Client: The target is a glutaredoxin from Sedimenticola, and the chain given here may be one domain of it. Glutaredoxins are small redox proteins that handle thiol and disulfide chemistry. The binder is an antibody Fv, a VH paired with a VL. These are the sequences we begin from.

Target: MQIELFSSPGCGRCGETAALLEELVLDLDRADIHWRLVDVIEELDYAVALGVLATPAIAIGGRLVHTGAPGRRRLRELIEEAGDG
Starting VH and VL: VH: QVQLKESGPGLVAPSQSLSITCTVSGFPLTSYEVHWVRQPPGKGLEWLGVIIRVGWPLYNSALMSRLSINRDNSKSQVFLKLNSLQTDDTAIYYCARTGDENRRYIKYWGQGTLVTVSA VL: DIQMTQSPASLSASVGETVTITCRASENIDDSLAWYQHKQGKSPQLLVYNADDLAEGVPSRFSGSGSGTQFSLKINSLQPEDFGSYYCQHASPTSYTFGGGTKLEIK

This is the structural model for those sequences.
Amino acid sequence: MQIELFSSPGCGRCGETAALLEELVLDLDRADIHWRLVDVIEELDYAVALGVLATPAIAIGGRLVHTGAPGRRRLRELIEEAGDG
Amino acid sequence: QVQLKESGPGLVAPSQSLSITCTVSGFPLTSYEVHWVRQPPGKGLEWLGVIIRVGWPLYNSALMSRLSINRDNSKSQVFLKLNSLQTDDTAIYYCARTGDENRRYIKYWGQGTLVTVSA
Amino acid sequence: DIQMTQSPASLSASVGETVTITCRASENIDDSLAWYQHKQGKSPQLLVYNADDLAEGVPSRFSGSGSGTQFSLKINSLQPEDFGSYYCQHASPTSYTFGGGTKLEIK
Repeated sequence: MQIELFSSPGCGRCGETAALLEELVLDLDRADIHWRLVDVIEELDYAVALGVLATPAIAIGGRLVHTGAPGRRRLRELIEEAGDG
Repeated sequence: QVQLKESGPGLVAPSQSLSITCTVSGFPLTSYEVHWVRQPPGKGLEWLGVIIRVGWPLYNSALMSRLSINRDNSKSQVFLKLNSLQTDDTAIYYCARTGDENRRYIKYWGQGTLVTVSA
Repeated sequence: DIQMTQSPASLSASVGETVTITCRASENIDDSLAWYQHKQGKSPQLLVYNADDLAEGVPSRFSGSGSGTQFSLKINSLQPEDFGSYYCQHASPTSYTFGGGTKLEIK
């Protein structure tokens, strides 16, 4: 499972979202879960292809699943909903 | 052998900026959070901020307008900058890393460096 | 922001005594609390994490307890090396707050 957090320079809530995602992935402790931070300026074509319109945004398995900064509970739900998809 | 060592200016004048370098060894900066904590003389510990594994800084809200944290992963260095210094910024400054089994709690500390803000 | 209120601010005790230090959070923090020991001239040392888990190498005379908003650090049978300052800390990905500290002095 590949989780991608889309960010941009000046994103006010991207740091908070990144910190929550780091903790959650560590707490889940699953070897099959990986995540990366995506700079939308450096990967613009990819971000456009997924329909990223604002940052932060989260894609799982190459599909956009959330726009905005989710809370910890919502973020966990997104990951669990994607686990068998 | 996780090690952290702070290097700072010692004495700085008010209204100027403080720069401290934390040099780490025994771990890659991309795998662990590094925190900054200070202790003013005769006072308690104050958390300043953290740079998380992906390189995003988070700050104590009371200081965030004056504070920046950056890193250079290839040099194994983390940098603290505090602008618009006042005398109450006099403190021992620590950099610190979280533990291995629970990466949320600070476990490894540098020796600390005293910074005095005085005219 | 979450505030941590630590008490007492200072405490005098003799070697061999048992002491308890308390920490109160301004809102529910579950078990997201650590305790640190800080001796003058040295770096802080982690004693307890997750409210009641003892850090590696810490003597078993230290124990933490509590959850939610009220937490305690207990030191049984004080030793000469236990005198110094103690801090609780709330630790979460978006908030890290120390208590005001407790200075433990030899009587």

What does the binder face on this target?

Consultant: Numbering runs sequentially along each chain, so VH position 53 is simply the 53rd VH residue. The site on the target combines helix and strand. The helical part offers C14, G15, A18, A19, E22, E23, L26 and D27, and the strands offer S7, W35, R36 and L37. That gives small and greasy ground, one large aromatic, and an acidic stretch at E22, E23 and D27. Every pose and every ranking we discuss is computed; none of it has been measured in a laboratory.

Client: Step 1 is R53->H in VH, in CDR-H2. What does R53 touch?

Consultant: That can't be read, because the model doesn't settle on a placement for the starting design. With the substitution, the design ranks far better in the prediction, and H53 is carried forward. A placement now emerges in which H53 lies against target W35. A plausible reason is that histidine's aromatic ring suits an aromatic neighbour better than arginine's long charged chain does.

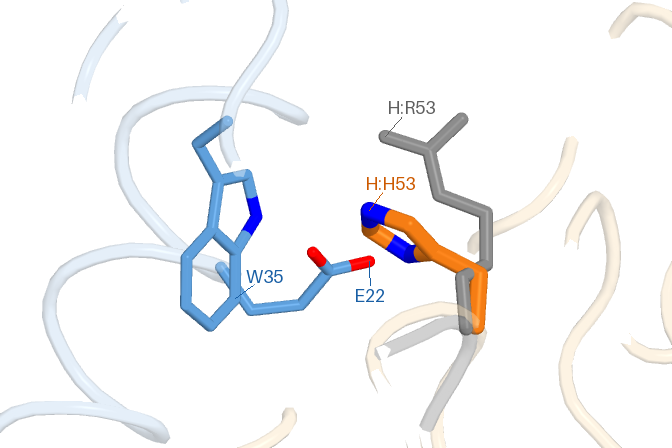
VH R53->H near target E22 and W35, with the old side chain in gray, the new one in orange, target residues in blue, and the old binder laid onto the new pose. Only one of the repeated predictions is pictured each time, with dashes for its possible hydrogen bonds; some don't hold up in repeat predictions, and the text doesn't count them.

Client: Step 2 moves to VL: S32->K in CDR-L1. What does the serine do?

Consultant: S32 makes no steady contact with the target. The lysine comes out ahead in the prediction and joins the running best. K32 forms a salt bridge with target D27, so opposite charges meeting is the likely benefit.

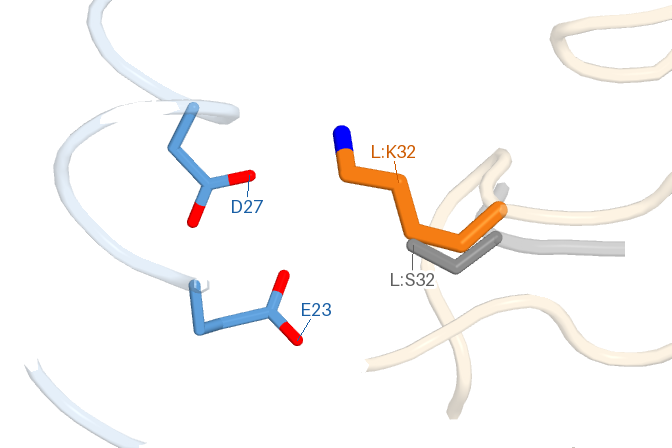
VL S32->K near target E23 and D27.

Client: Step 3 returns to CDR-H2 with L58->V in VH. What is at stake there?

Consultant: L58 rests on target A19, a small nonpolar contact. The valine ranks worse in the prediction, so L58 stays. V58 only grazes A19, probably because its side chain is shorter.

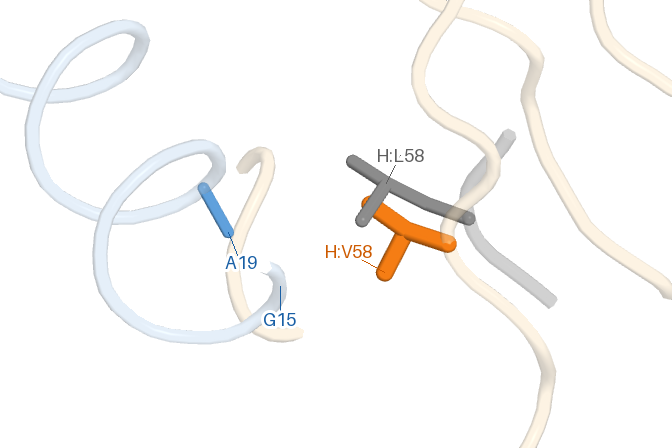
VH L58->V near target G15 and A19.

Client: Step 4 is W56->S in VH, also in CDR-H2. How much does the tryptophan cover?

Consultant: A good deal: W56 sits against target C14, G15, A18 and L37. Replacing it is predicted to be damaging, and the running best is unchanged. S56 keeps only faint contact with A18 and L37. Serine is presumably too small and polar to cover this mostly nonpolar patch.

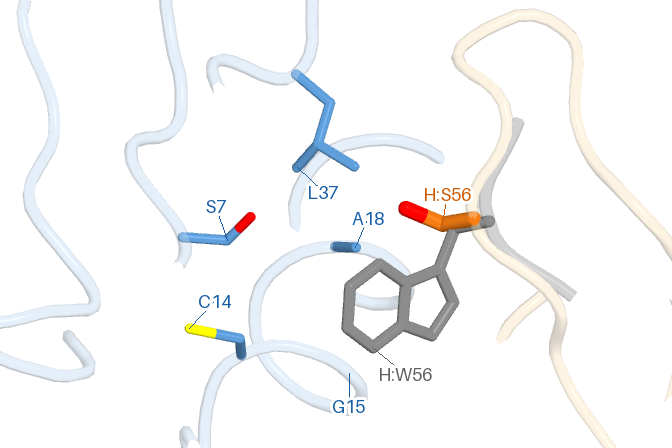
VH W56->S near target S7, C14, G15, A18 and L37.

Client: Step 5 is V54->L in VH, still CDR-H2. It swaps one aliphatic residue for a slightly larger one.

Consultant: V54 packs against the target strand residues W35, R36 and L37. Despite the modest change, the leucine ranks far worse in the prediction, and V54 is kept. L54 still meets W35 and R36 but loses L37, and neighbouring VH H53 loses its packing on W35. The extra bulk may be hard to accommodate here.

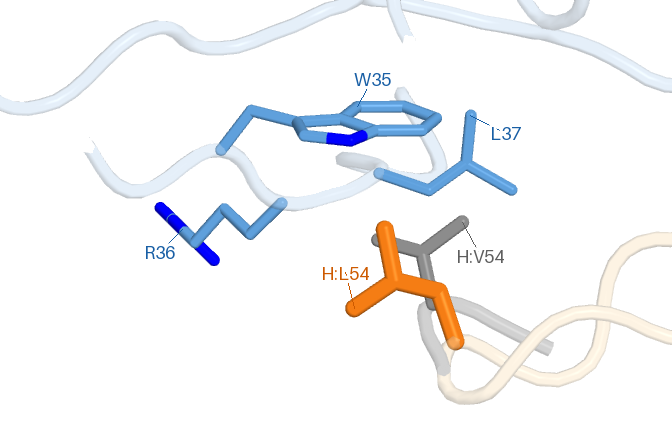
VH V54->L near target W35, R36 and L37.

Client: Step 6 is P93->R in VL, in CDR-L3. It puts a positive charge near acidic target residues.

Consultant: P93 itself packs on target A19, E22, E23 and L26. The arginine comes out behind in the prediction, so the proline remains. What R93 has left is a hydrogen bond from its backbone to E23, and VH R103 also loses its packing on L26. Losing the proline's compact nonpolar contacts probably costs more than the added charge returns.

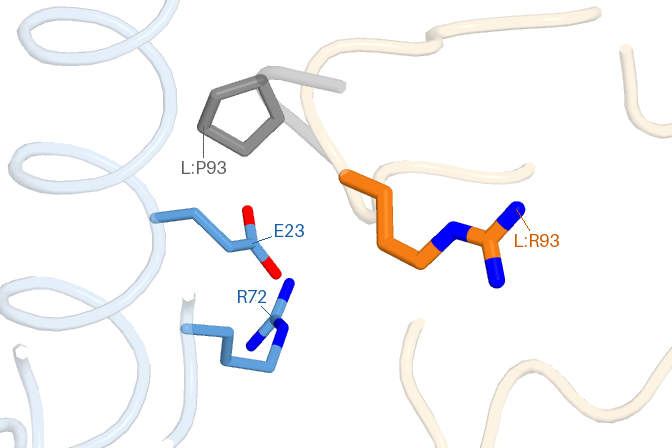
VL P93->R near target E23 and R72, with the old binder laid onto the new pose.

Client: Step 7 is next door in CDR-L3: S92->G in VL. Does that serine have a job?

Consultant: It hydrogen-bonds to target E23. Taking its side chain away is predicted to be strongly damaging, and S92 stays. G92 has no steady contact with the target. Elsewhere, VH R103 loses a salt bridge with E22 and VL P93 loses its packing on E22 and L26, while VH I52 gains packing on A18. Glycine has no side chain to offer E23, which is likely part of the cost.

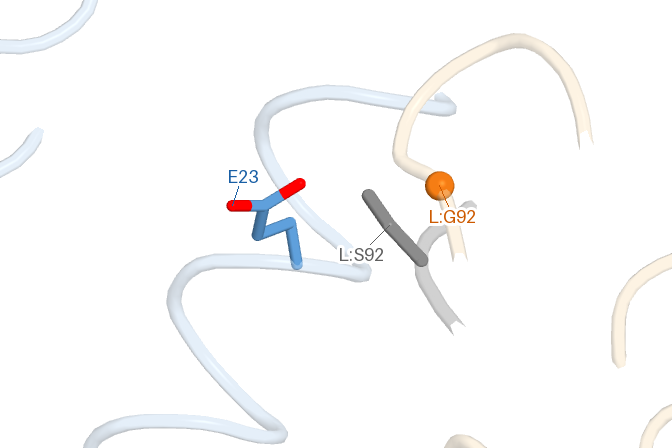
VL S92->G near target E23.

Client: Step 8 revisits CDR-L1, with K32->H in VL. The lysine holds the salt bridge to target D27, so what happens with histidine?

Consultant: The two rank about level in the prediction, and K32 is retained. H32 makes a hydrogen bond to D27 in place of the salt bridge. It seems a polar partner for D27 can serve about as well as a fully charged one.

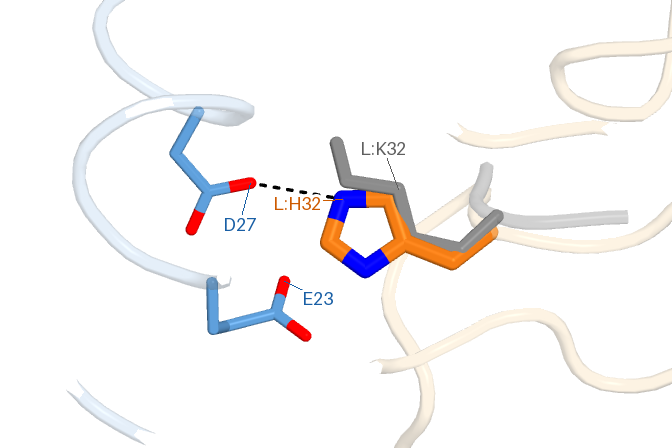
VL K32->H near target E23 and D27.

Client: Step 9 is P93->E in VL, the opposite charge to the arginine of step 6.

Consultant: The proline's contacts are the same as before: target A19, E22, E23 and L26. Glutamate ranks far worse in the prediction, and P93 is kept again. E93 does gain a salt bridge with target R72, packs on E23 and hydrogen-bonds to it through its backbone, and VL K32 pairs with E23. But E93 also brings a negative charge close to E23, and VL S92 loses its hydrogen bond there. Repulsion between like charges is a reasonable suspect.

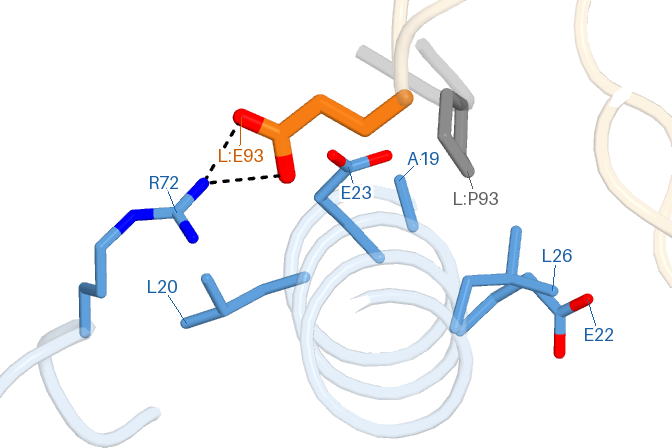
VL P93->E near target A19, L20, E22, E23, L26 and R72.

Client: Step 10 is E33->N in VH, in CDR-H1. What does E33 face?

Consultant: It faces target E22, another negative charge. The asparagine is predicted to be advantageous, and N33 enters the running best. N33 hydrogen-bonds to E22, even though VH R103 gives up its salt bridge with E22 and its packing on L26, and VL P93 lets go of A19. Removing a clash of like charges probably outweighs those losses.

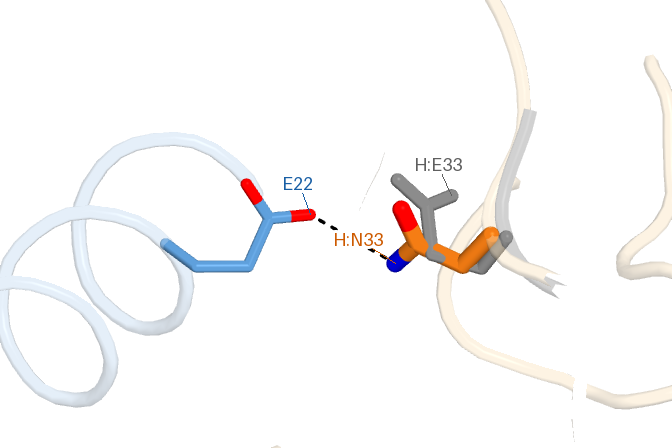
VH E33->N near target E22.

Client: Step 11 is S92->P in VL, back at the CDR-L3 serine.

Consultant: S92 still hydrogen-bonds to target E23 in the running best. Proline ranks worse in the prediction, so the serine holds its place. P92 has only slight contact with E23, and neighbouring P93 loses its packing on L26. Like glycine, proline lacks a side-chain hydroxyl, which may explain part of the drop.

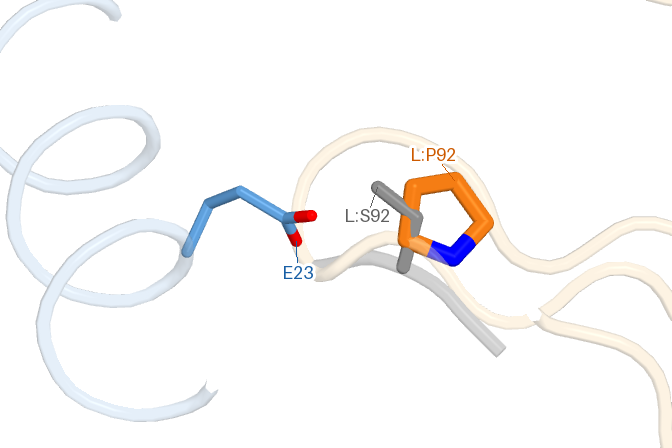
VL S92->P near target E23.

Client: Step 12 is D31->N in VL, in CDR-L1, which removes a negative charge.

Consultant: D31 has no steady contact with the target. The substitution is predicted to be tolerated, with no real change in rank, and D31 stays. N31 makes no steady contact either, though VL P93 regains packing on A19. A position this far from the target would be expected to matter little.

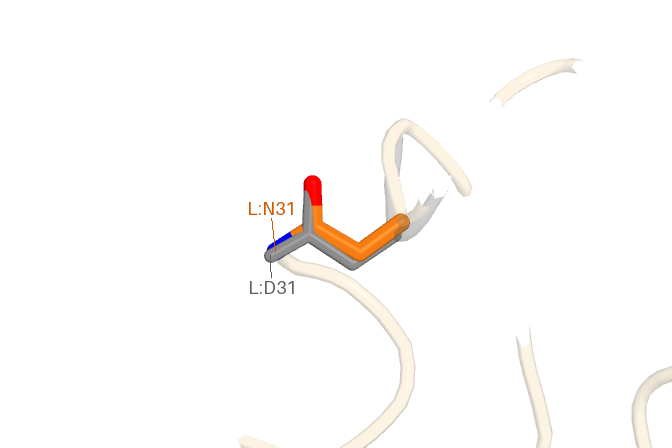
VL D31->N, with no target residue close enough to be drawn.

Client: Step 13 tries L58->F in VH, where step 3 tried valine.

Consultant: L58 is still resting on target A19. Phenylalanine neither gains nor loses noticeably in the prediction, and L58 remains. F58 reaches both A18 and A19, but VL S92 loses its hydrogen bond to E23 and VL P93 its packing on L26. The larger nonpolar surface may be offset by those losses.

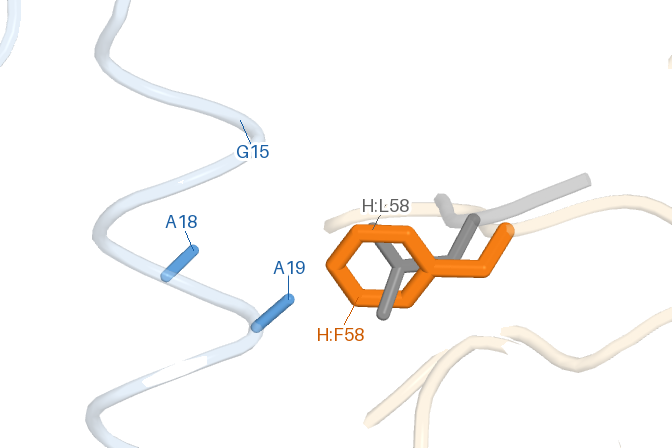
VH L58->F near target G15, A18 and A19.

Client: Step 14 is W56->Y in VH, one large aromatic for another.

Consultant: W56 covers target C14, G15, A18 and L37. Tyrosine ranks about the same in the prediction, so W56 is kept. Y56 packs on the same four residues, its side chain adds a hydrogen bond to the backbone of G15, and VL P93 packs on A19. Both residues offer a broad aromatic face, which seems to be what counts here.

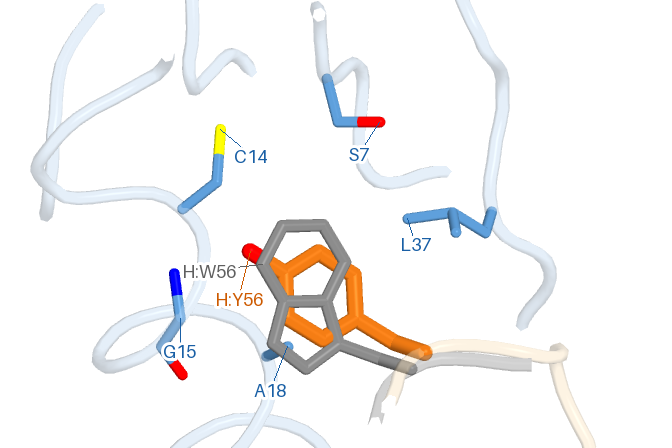
VH W56->Y near target S7, C14, G15, A18 and L37.

Client: Step 15 is R103->P in VH, in CDR-H3.

Consultant: Since step 10, R103 has made only marginal contact with target L26. The proline comes out level in the prediction, and R103 stays. P103 packs on L26, and VL P93 packs on A19. These extra contacts bring no predicted gain, and the contacts alone don't say why.

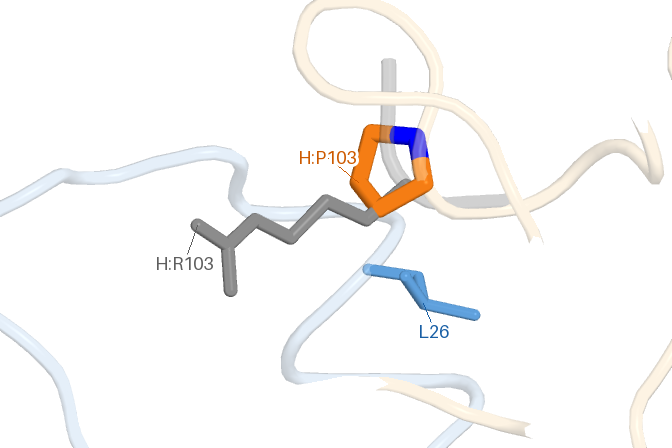
VH R103->P near target L26.

Client: Step 16 is H53->R in VH, which puts the original arginine back, now in the running best.

Consultant: H53 hydrogen-bonds to target E22 and W35 and packs on W35. The arginine ranks worse in the prediction, and H53 is retained. R53 gains a salt bridge with E22 but loses its contacts with W35, while VL P93 packs on A19. As in step 1, the aromatic residue seems the better match for W35.

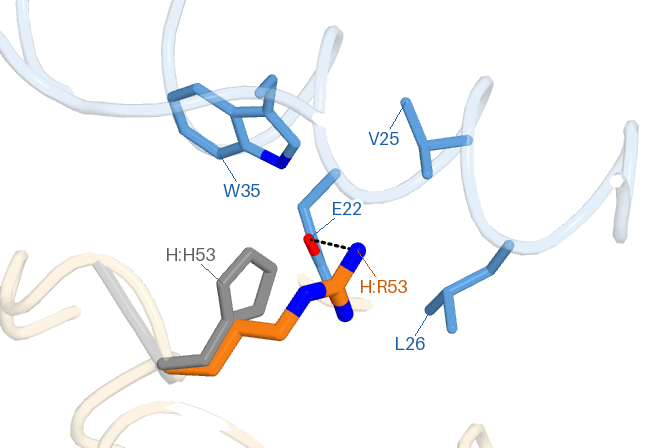
VH H53->R near target E22, V25, L26 and W35.

Client: Which design stands as the overall best?

Consultant: The one reached at step 10, which carries R53->H and E33->N in VH and S32->K in VL. It ranks far better than the start in the prediction, and its modelled interface is a confident one.

Best design, VH and VL: VH: QVQLKESGPGLVAPSQSLSITCTVSGFPLTSYNVHWVRQPPGKGLEWLGVIIHVGWPLYNSALMSRLSINRDNSKSQVFLKLNSLQTDDTAIYYCARTGDENRRYIKYWGQGTLVTVSA VL: DIQMTQSPASLSASVGETVTITCRASENIDDKLAWYQHKQGKSPQLLVYNADDLAEGVPSRFSGSGSGTQFSLKINSLQPEDFGSYYCQHASPTSYTFGGGTKLEIK

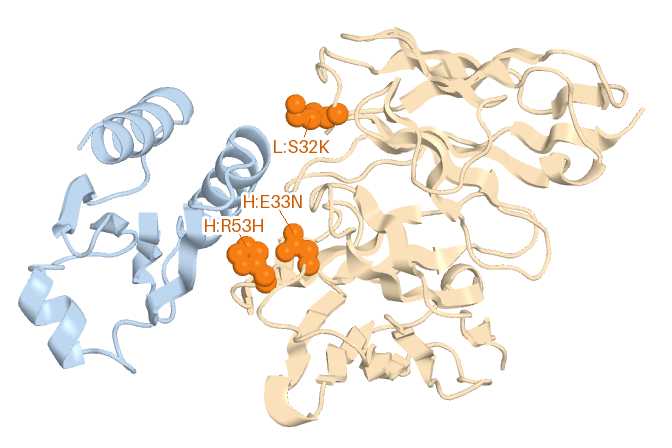
The whole final complex, with the target in pale blue, the binder in pale orange, and the side chains that differ from the start as orange spheres.

Client: What does this target want from a binder?

Consultant: The predictions favor a CDR-H2 that fits the nonpolar ground and W35. Position 56 wants a large aromatic: tryptophan and tyrosine rank alike, and serine falls behind. Position 58 wants a sizeable nonpolar side chain, leucine or phenylalanine rather than valine. Position 54 favors valine over the bulkier leucine, and position 53 favors histidine over arginine in both settings tried.

Around the acidic stretch, the predictions favor polar or basic partners and count against added negative charge. VH position 33 does better with asparagine than glutamate, and VL position 32 does well with lysine or histidine facing D27. Positive charge is no cure-all, though: at VL position 93, both arginine and glutamate rank below the compact, nonpolar proline. At VL position 92, serine beats glycine and proline. Its bond to E23 can't be the whole story, since F58 loses that bond without dropping in rank.

VH position 103 and VL position 31 look tolerant of the one change tried at each. VH R104 is modelled in salt bridges with E23 and D27, and VH I52 packs on E22 and W35. Neither was varied, so their importance is only an expectation.